# Nanobody design against a TIGR02301 family protein

The target was a TIGR02301 family protein from unclassified Oceanicaulis.

Target sequence: MRPLILAFGLMLAFAPLGEAQKLVRPPEYQDPYPVESLARVMGEMHYLDFACKGRQSQAWRDAMVELLDHEAPTRGGYRQRLVDRFNEGFRIQERRSPRCGAEEEMVRQTLAIEGEALSEQLRRTYLQ

Starting nanobody, numbered sequentially: QVQLVETGGGLVQTGGSLRLSCKASGRTDYTIATGWFRQAPGKERDFVAKISRSGGSTTYADSVKGRFTISRDNASNMVYLLMNNLKPEDTAVYYCAAIDLLGPGGRDESDYDYWGQGTQVTVSS

Structure prediction before any mutation:
């Protein structure tokens, strides 16, 4: 959302085990710029689709447009950074040139895990 | 955001020439490519030409190769489509479009992130 949010995250707290409120689980994953990182992950995914599923694979690009419209609907430096992150992600995987099939699937799986963690971090932030 | 405005359309006789202009404003230095599409009445929007931001890569539809030339002037944020030897089949609304997000191709309208309002080109017999 905002580049200057350093969510501390936040919060971390809940209590298991009967002494409930005194036990705190470890903090969840805390990326300092989770929307920018998510944009980069989307760009990486877009390259994998482009390289291995073909040109009709616009799903990650379409999702990125939705992200931009939601998180940075107006022009400015923040919107530009999100675009730059997406394009950076595309170039990262273009340079790596993973082979389609098993290698690409492993990269895709790693990115999916990262994207889910970033999305969960964002969800916690907005629900607070 | 990038705003695109086309100019230079009009009526021209078969065999004539016309130059379309696309002026971009906003954060144009991040746009990676600019292209032209056209839509004749009752038809789908068709790819015409694309040029990279650097100007070093151009792509043309087969139907216009050798007749049309796309070029750009980065100092003025202008992209041009010089159309020579015009034919009645070139009659269409011509749209300028730009790509912001990296990806393949650029021949499909879904590859483009920004669109102008279009300019009419009519080629008379």
């Amino acid at each position: 959302m905002r580049p200057l949010i350093l969510a501390f995250g936040l919060m971390l707290a809940f209590a298991p085990l009967g002494e409930a409120q005194k036990l705190v689980r470890p903090p969840e994953y805390q990326d300092p710029y989770p929307v920018e990182s998510l944009a980069r992950v989307m760009g990486e995914m877009h390259y994998l689709d482009f390289a291995c599923k073909g040109r009709q694979s616009q799903a990650w690009r379409d999702a990125m447009v939705e992200l931009l419209d939601h998180e940075a609907p107006t022009r400015g430096g923040y919107r530009q950074r999100l675009v730059d992150r997406f394009n950076e992600g595309f170039r990262i995987q273009e340079r790596r040139s993973p082979r389609c099939g098993a290698e690409e699937e492993m990269v895709r799986q790693t990115l999916a895990i990262e994207g889910e963690a970033l999305s969960e971090q964002l969800r916690r932030t907005y629900l607070q | 955001q990038v705003q695109l405005v086309e100019t230079g359309g009009g009526l021209v006789q078969t065999g004539g020439s016309l130059r379309l202009s696309c002026k971009a404003s906003g954060r144009t230095d991040y746009t990676i490519a600019t292209g032209w599409f056209r839509q004749a009445p009752g038809k789908e929007r068709d790819f015409v030409a694309k040029i990279s931001r650097s100007g070093g890569s151009t792509t043309y539809a087969d139907s216009v190769k050798g007749r049309f030339t796309i070029s750009r002037d980065n100092a003025s944020n202008m992209v041009y489509l010089l159309m020579n030897n015009l034919k009645p089949e070139d009659t269409a609304v011509y749209y300028c479009a730009a790509i912001d997000l990296l990806g393949p191709g650029g021949r499909d309208e879904s590859d483009y992130d920004y669109w102008g309002q279009g300019t009419q080109v009519t080629v008379s017999s």

All structures and outcomes here were computed, and none was checked by experiment.

## Step 1: Arg27→His, Asp100→Leu, Pro104→Leu

In the starting design, the first reference, CDR1 Arg27 lay against target Gln80. In CDR3, Asp100 touched target Val83 and made a backbone hydrogen bond to Asn87, while Pro104 rested on target Phe50 and Arg55. Predicted affinity decreased sharply. No reliable pose emerged to show which replacement was responsible.

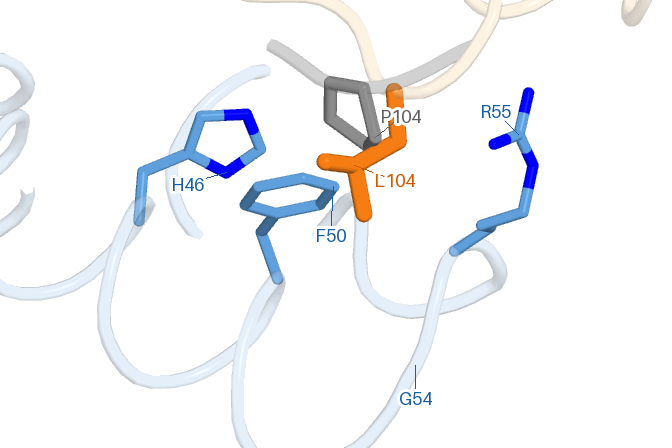
Pro104→Leu overlaid on the reference pose near target His46, Phe50, Gly54 and Arg55, with the old side chain gray, the new orange and target residues blue. In every panel, a dashed line is a polar contact in that particular model; the text goes by what most predictions agree on, which may be fewer bonds.

## Step 2: Arg27→Glu, Asp100→Asn, Asp113→Ile

Binder Arg27 and Asp100 were replaced again, along with CDR3 Asp113, which formed a salt bridge with target Arg61. The variant was predicted to bind far more weakly and could not be placed with confidence. Losing the bridge may have contributed, but three charges changed at once.

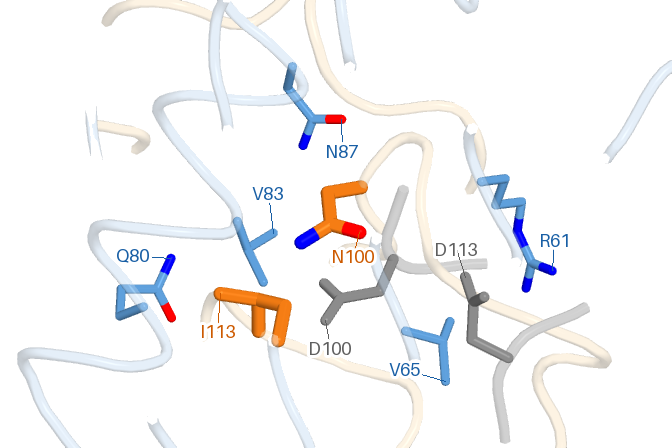
Asp100→Asn and Asp113→Ile with target Arg61, Val65, Gln80, Val83 and Asn87.

## Step 3: Ile99→Asp, Leu102→Phe, Gly106→Pro

In CDR3, Ile99 grazed target Arg61 and Gly106 grazed target Arg55. Leu102 lay against target Asn87, Phe90 and Arg91, with backbone hydrogen bonds to His46 and Asn87. Predicted affinity increased greatly, and this design became the reference.

Asp99 formed a salt bridge with target Arg61, Pro106 packed against that same arginine, and Phe102 kept the leucine's partners. The pose shifted: binder Lys50 gained a hydrogen bond to target Gln56, and binder Ser57 reached target Phe50. Some contacts with target Gln58, Arg61 and Arg75 were lost, and binder Arg53 approached the like-charged target Arg91. Charge pairing at Arg61 and aromatic packing at Phe90 plausibly outweighed these costs, though no replacement was tested alone.

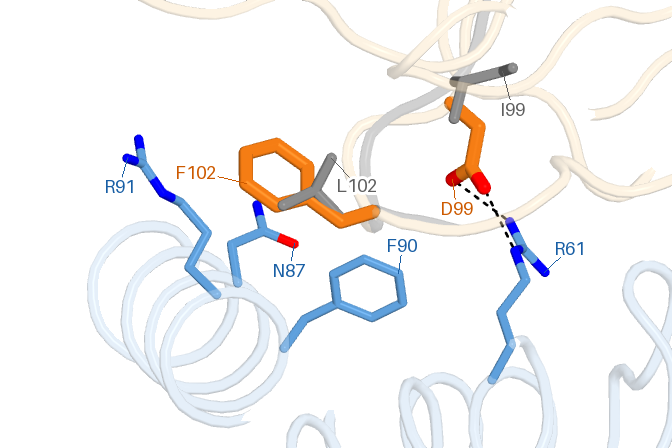
Leu102→Phe and Ile99→Asp with target Arg61, Asn87, Phe90 and Arg91.

## Step 4: Ser54→Asp, Ser57→Ala, Asp111→Glu

In CDR2, Ser54 had no steady partner, while Ser57 touched target Phe50 and Arg55 and hydrogen-bonded to Gln56. CDR3 Asp111 made a backbone hydrogen bond to target Arg61 and sat near the like-charged Asp62. The combination was computed to be favorable and was carried forward.

Asp54 packed against target Phe50 and paired with Arg55. Glu111 added a salt bridge to target Arg61 while staying near Asp62, and Ala57 kept only faint contacts. The two new salt bridges probably more than repaid the lost hydrogen bond.

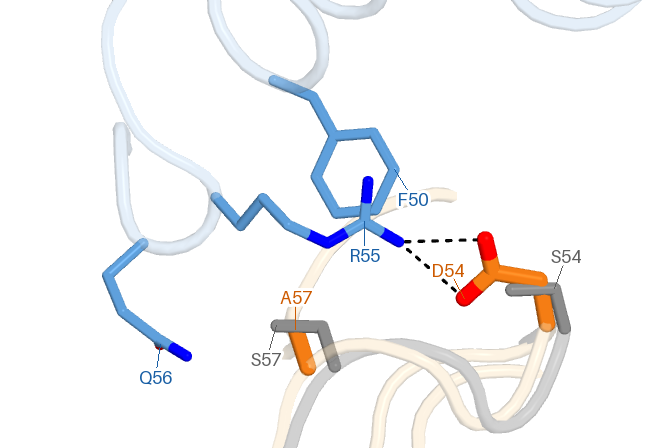
Ser57→Ala and Ser54→Asp with target Phe50, Arg55 and Gln56.

## Step 5: Pro104→Val

CDR3 Pro104 rested on target Phe50, Arg55 and Gln56. The valine variant was expected to be a weaker binder than the reference. Val104 touched target Arg55, Gln56 and Gln58 but left Phe50, suggesting that the proline ring supplied useful packing there and perhaps steadied the loop.

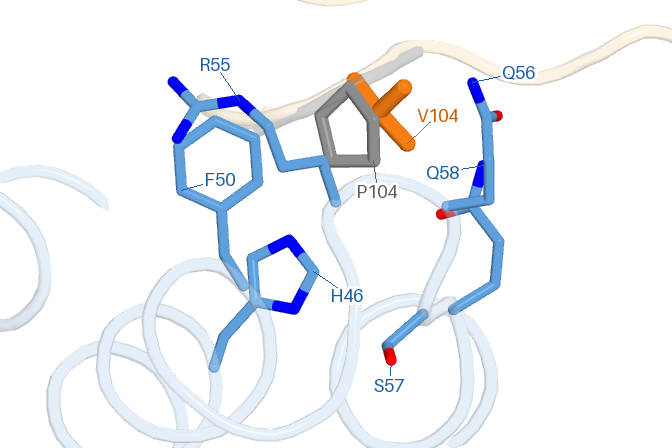
Pro104→Val with target His46, Phe50 and Arg55 through Gln58.

## Step 6: Asp100→Glu

CDR3 Asp100 touched target Val83 and made a backbone hydrogen bond to Asn87. Predicted affinity was essentially unchanged, so aspartate stayed. Glu100 kept both contacts and the same charge, and its extra methylene apparently found nothing further to engage.

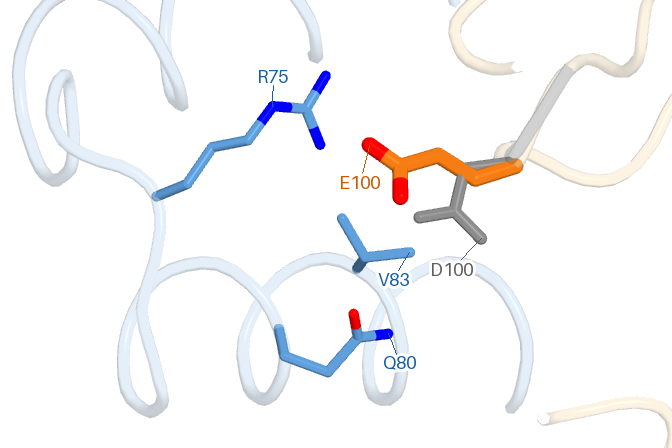
Asp100→Glu with target Arg75, Gln80 and Val83.

## Step 7: Asp113→Ser

In this reference, CDR3 Asp113 held target Arg75 through a salt bridge and a backbone hydrogen bond. The variant was predicted to bind about as tightly and was not adopted. Ser113 made no lasting contact, so the bridge seemed dispensable, perhaps because an exposed ion pair gains little over contact with water.

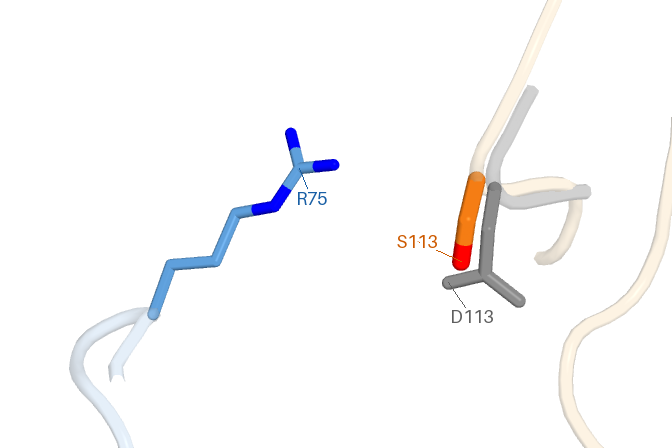
Asp113→Ser with target Arg75.

## Step 8: Ser52→Lys, Gly56→Pro, Asp113→Ser

CDR2 Ser52 lay against target Phe50, Gly56 brushed target Arg55, and CDR3 Asp113 paired with target Arg75. Together the replacements were computed to be strongly unfavorable, and the pose was uncertain. Since Ser113 alone had been neutral, suspicion fell on CDR2, where lysine added bulk and positive charge and proline restricted the backbone.

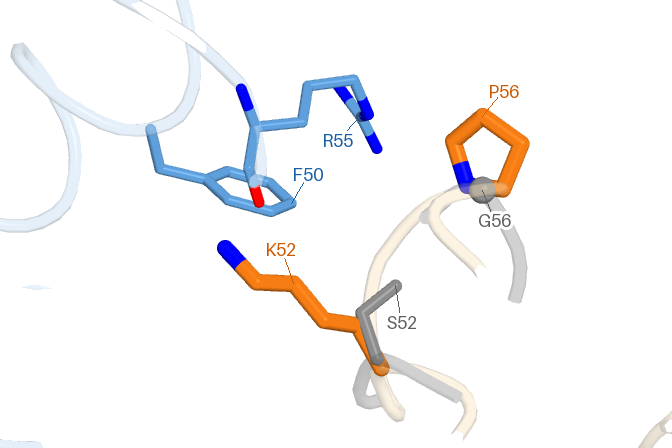
Ser52→Lys and Gly56→Pro overlaid on the reference pose, with target Phe50 and Arg55.

## Step 9: Gly56→Phe, Phe102→Ile, Tyr114→Phe

Binder Gly56 and Tyr114 only skimmed target Arg55 and Gln80, respectively, whereas Phe102 sat against target Asn87, Phe90 and Arg91. Predicted affinity decreased steeply.

Ile102 kept the same partners, and both new phenylalanines made only marginal contact. Binder Asp113 gained packing on target Arg75, but Ser52 left target Phe50 and Thr59 lost its hydrogen bond to target Gln56. A disturbed CDR2, the missing ring at position 102, or both could have been responsible.

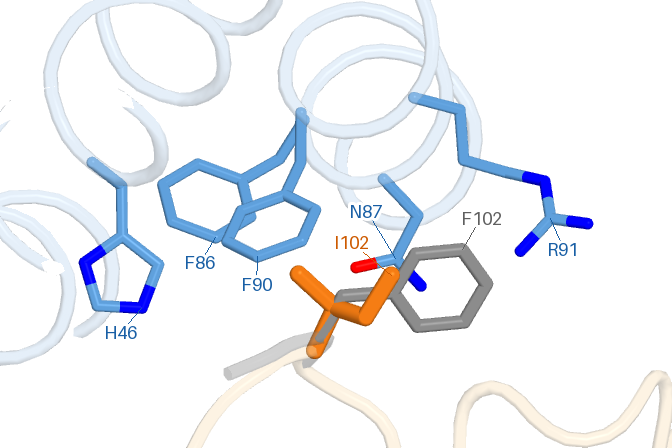
Phe102→Ile with target His46, Phe86, Asn87, Phe90 and Arg91.

## Step 10: Asp99→Gly, Asp100→Trp, Leu101→Met

In CDR3, Asp99 paired with target Arg61, Asp100 met target Val83 and Asn87, and Leu101 nestled among target Arg61, Met64, Val83 and Phe86. The result was expected to be a much weaker binder. It had no dependable pose, but removing the bridging carboxylate and adding a bulky indole were both plausible causes.

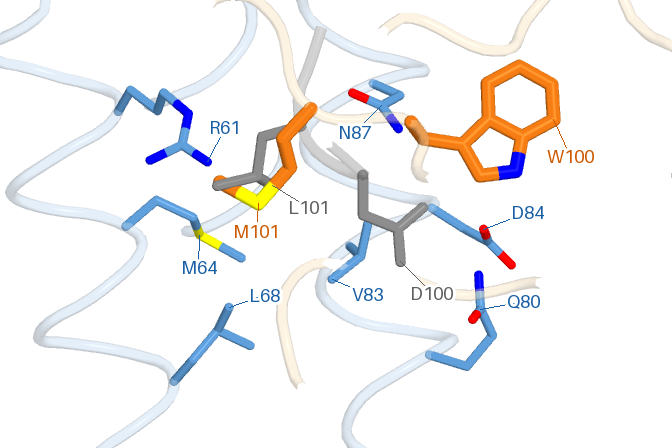
Leu101→Met and Asp100→Trp with target residues including Arg61, Met64, Val83 and Asn87.

## Step 11: Ser52→Val, Asp54→Asn, Tyr114→Asp

CDR2 Ser52 and Asp54 both touched target Phe50, with Asp54 also bridging to target Arg55, while CDR3 Tyr114 grazed target Gln80. The variant was predicted to bind much more weakly, and its placement was unresolved. Neutral asparagine could not have kept the salt bridge, although the other replacements may also have mattered.

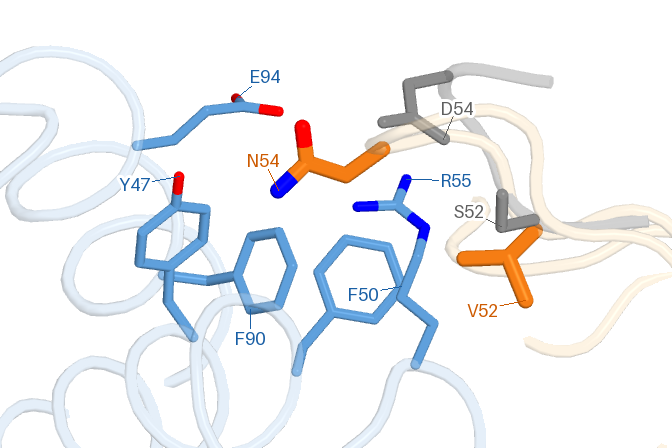
Asp54→Asn and Ser52→Val overlaid on the reference pose, with target Tyr47, Phe50, Arg55, Phe90 and Glu94.

## Step 12: Ser52→His

Binder Ser52, packed against target Phe50, was replaced alone. The change was computed to be unfavorable. His52 still touched that ring and binder Asp113 gained packing on target Arg75, so the contacts did not explain the loss. The position may simply suit a small side chain.

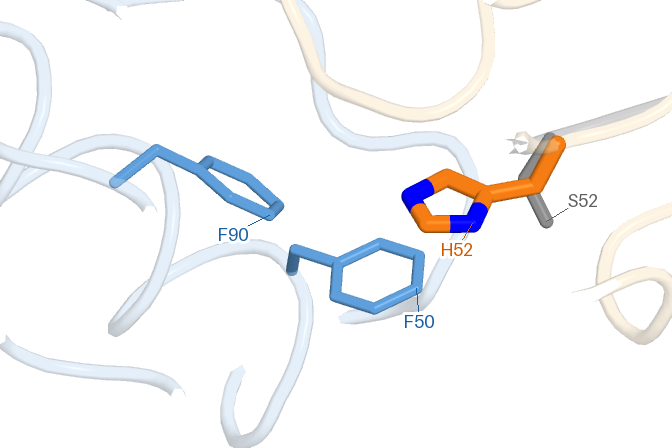
Ser52→His with target Phe50 and Phe90.

## Step 13: Asp54→Gln, Phe102→His, Gly105→Leu

Binder Asp54 engaged target Phe50 and Arg55, Phe102 occupied the patch around target Phe90, and Gly105 made a backbone hydrogen bond to target Gln58. A large decrease in predicted affinity followed.

The nanobody took a different pose. Leu105 lay on target Arg61, Met64 and Phe86, where binder Leu101 had been. His102 moved to target Arg61, and Gln54 only brushed target Asp62. The new leucine may have competed for the hydrophobic site while the other replacements weakened the original anchors.

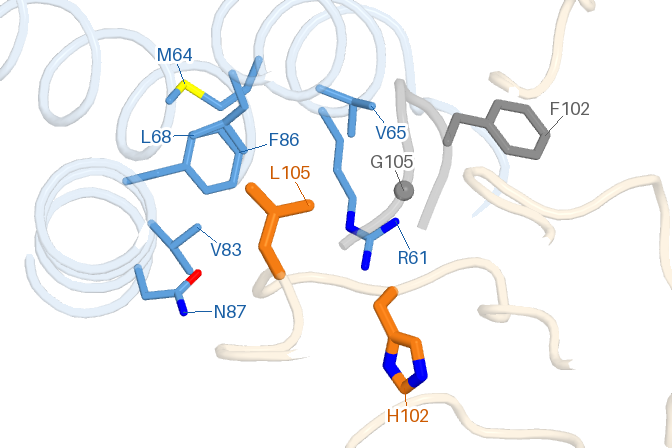
Phe102→His and Gly105→Leu, with the old binder overlaid on the variant's pose, near target Arg61, Met64, Phe86 and Asn87.

## Step 14: Tyr30→His, Leu101→Arg, Phe102→Ile

CDR1 Tyr30 lightly touched target Asp84, while CDR3 Leu101 and Phe102 covered a surface including target Met64, Val83, Phe86 and Phe90. The set was computed to be highly unfavorable and gave no trustworthy pose. Arginine at position 101 probably fitted poorly in a nonpolar site beside target Arg61, though its effect was not isolated.

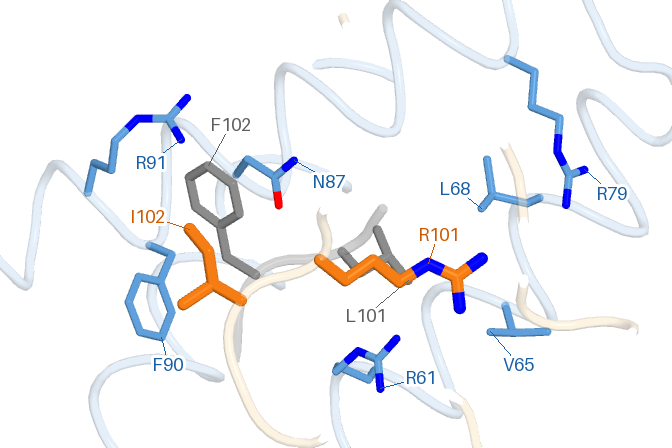
Phe102→Ile and Leu101→Arg with target residues including Arg61, Asn87, Phe90 and Arg91.

## Step 15: Ile32→Leu

CDR1 Ile32 had no consistent contact with the target. The leucine variant was predicted to bind more tightly and became the reference. Leu32 had no steady partner either, so contacts offered no explanation. Moving the side-chain branch may have improved packing within the nanobody.

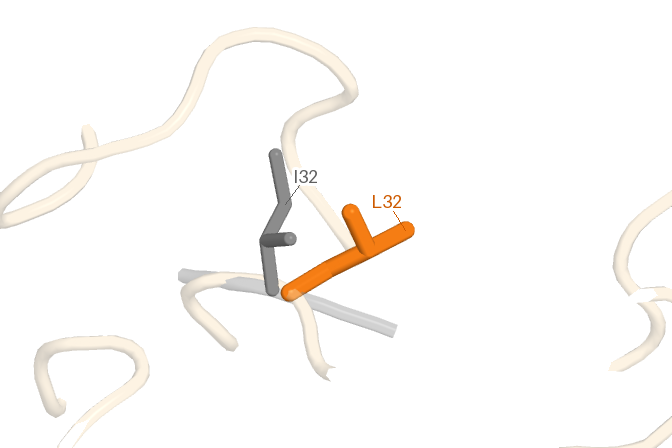
Ile32→Leu, with no target residue near enough to draw.

## Step 16: Ala57→Ser, Asp99→Thr, Pro106→Leu

CDR2 Ala57 now rested on target Arg55, while CDR3 Asp99 and Pro106 held target Arg61 by a salt bridge and by packing. This variant was expected to be a far weaker binder, and no convincing pose was found. Altering two partners of Arg61 together was a likely cause.

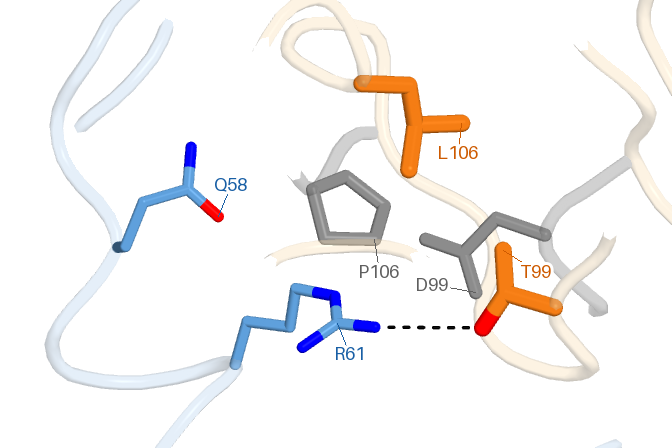
Asp99→Thr and Pro106→Leu with target Gln58 and Arg61.

## The final design and what the target favored

The best design came from step 15 and was predicted to bind far more tightly than the start. It carried Ile32→Leu, Ser54→Asp, Ser57→Ala, Ile99→Asp, Leu102→Phe, Gly106→Pro and Asp111→Glu.

Final sequence: QVQLVETGGGLVQTGGSLRLSCKASGRTDYTLATGWFRQAPGKERDFVAKISRDGGATTYADSVKGRFTISRDNASNMVYLLMNNLKPEDTAVYYCAADDLFGPGPRDESEYDYWGQGTQVTVSS

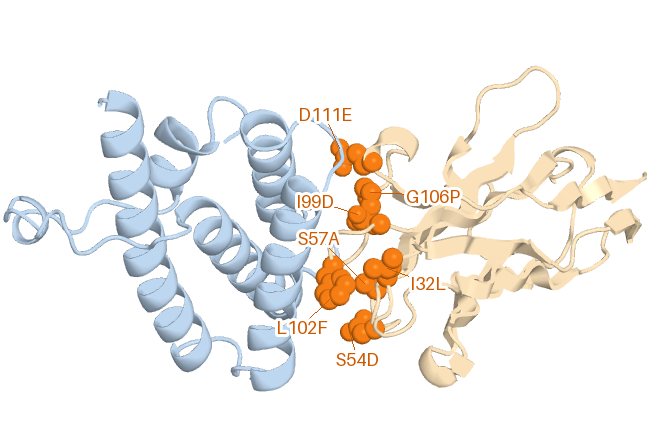
The whole final complex, with the target pale blue, the binder pale orange and side chains that differ from the start as orange spheres.

The predictions favored a hydrophobic CDR3 center, with Leu101 against target Met64, Val83 and Phe86, and Phe102 against target Phe90, supported by backbone hydrogen bonds to target His46, Gln58 and Asn87. Around it they favored acids facing arginines: Asp99 and Glu111 at target Arg61, where Pro106 also packed, and Asp54 at target Arg55. Most of these preferences were inferred from grouped replacements.

Single replacements favored proline over valine at binder position 104 and serine over histidine at 52, both beside target Phe50, and leucine over isoleucine at 32. Either acid served at 100, and the charge at 113 was optional. The models argued against combinations that removed the acids at 54 or 99, enlarged positions 52, 56 or 105, put a charge at 101, or gave up phenylalanine at 102.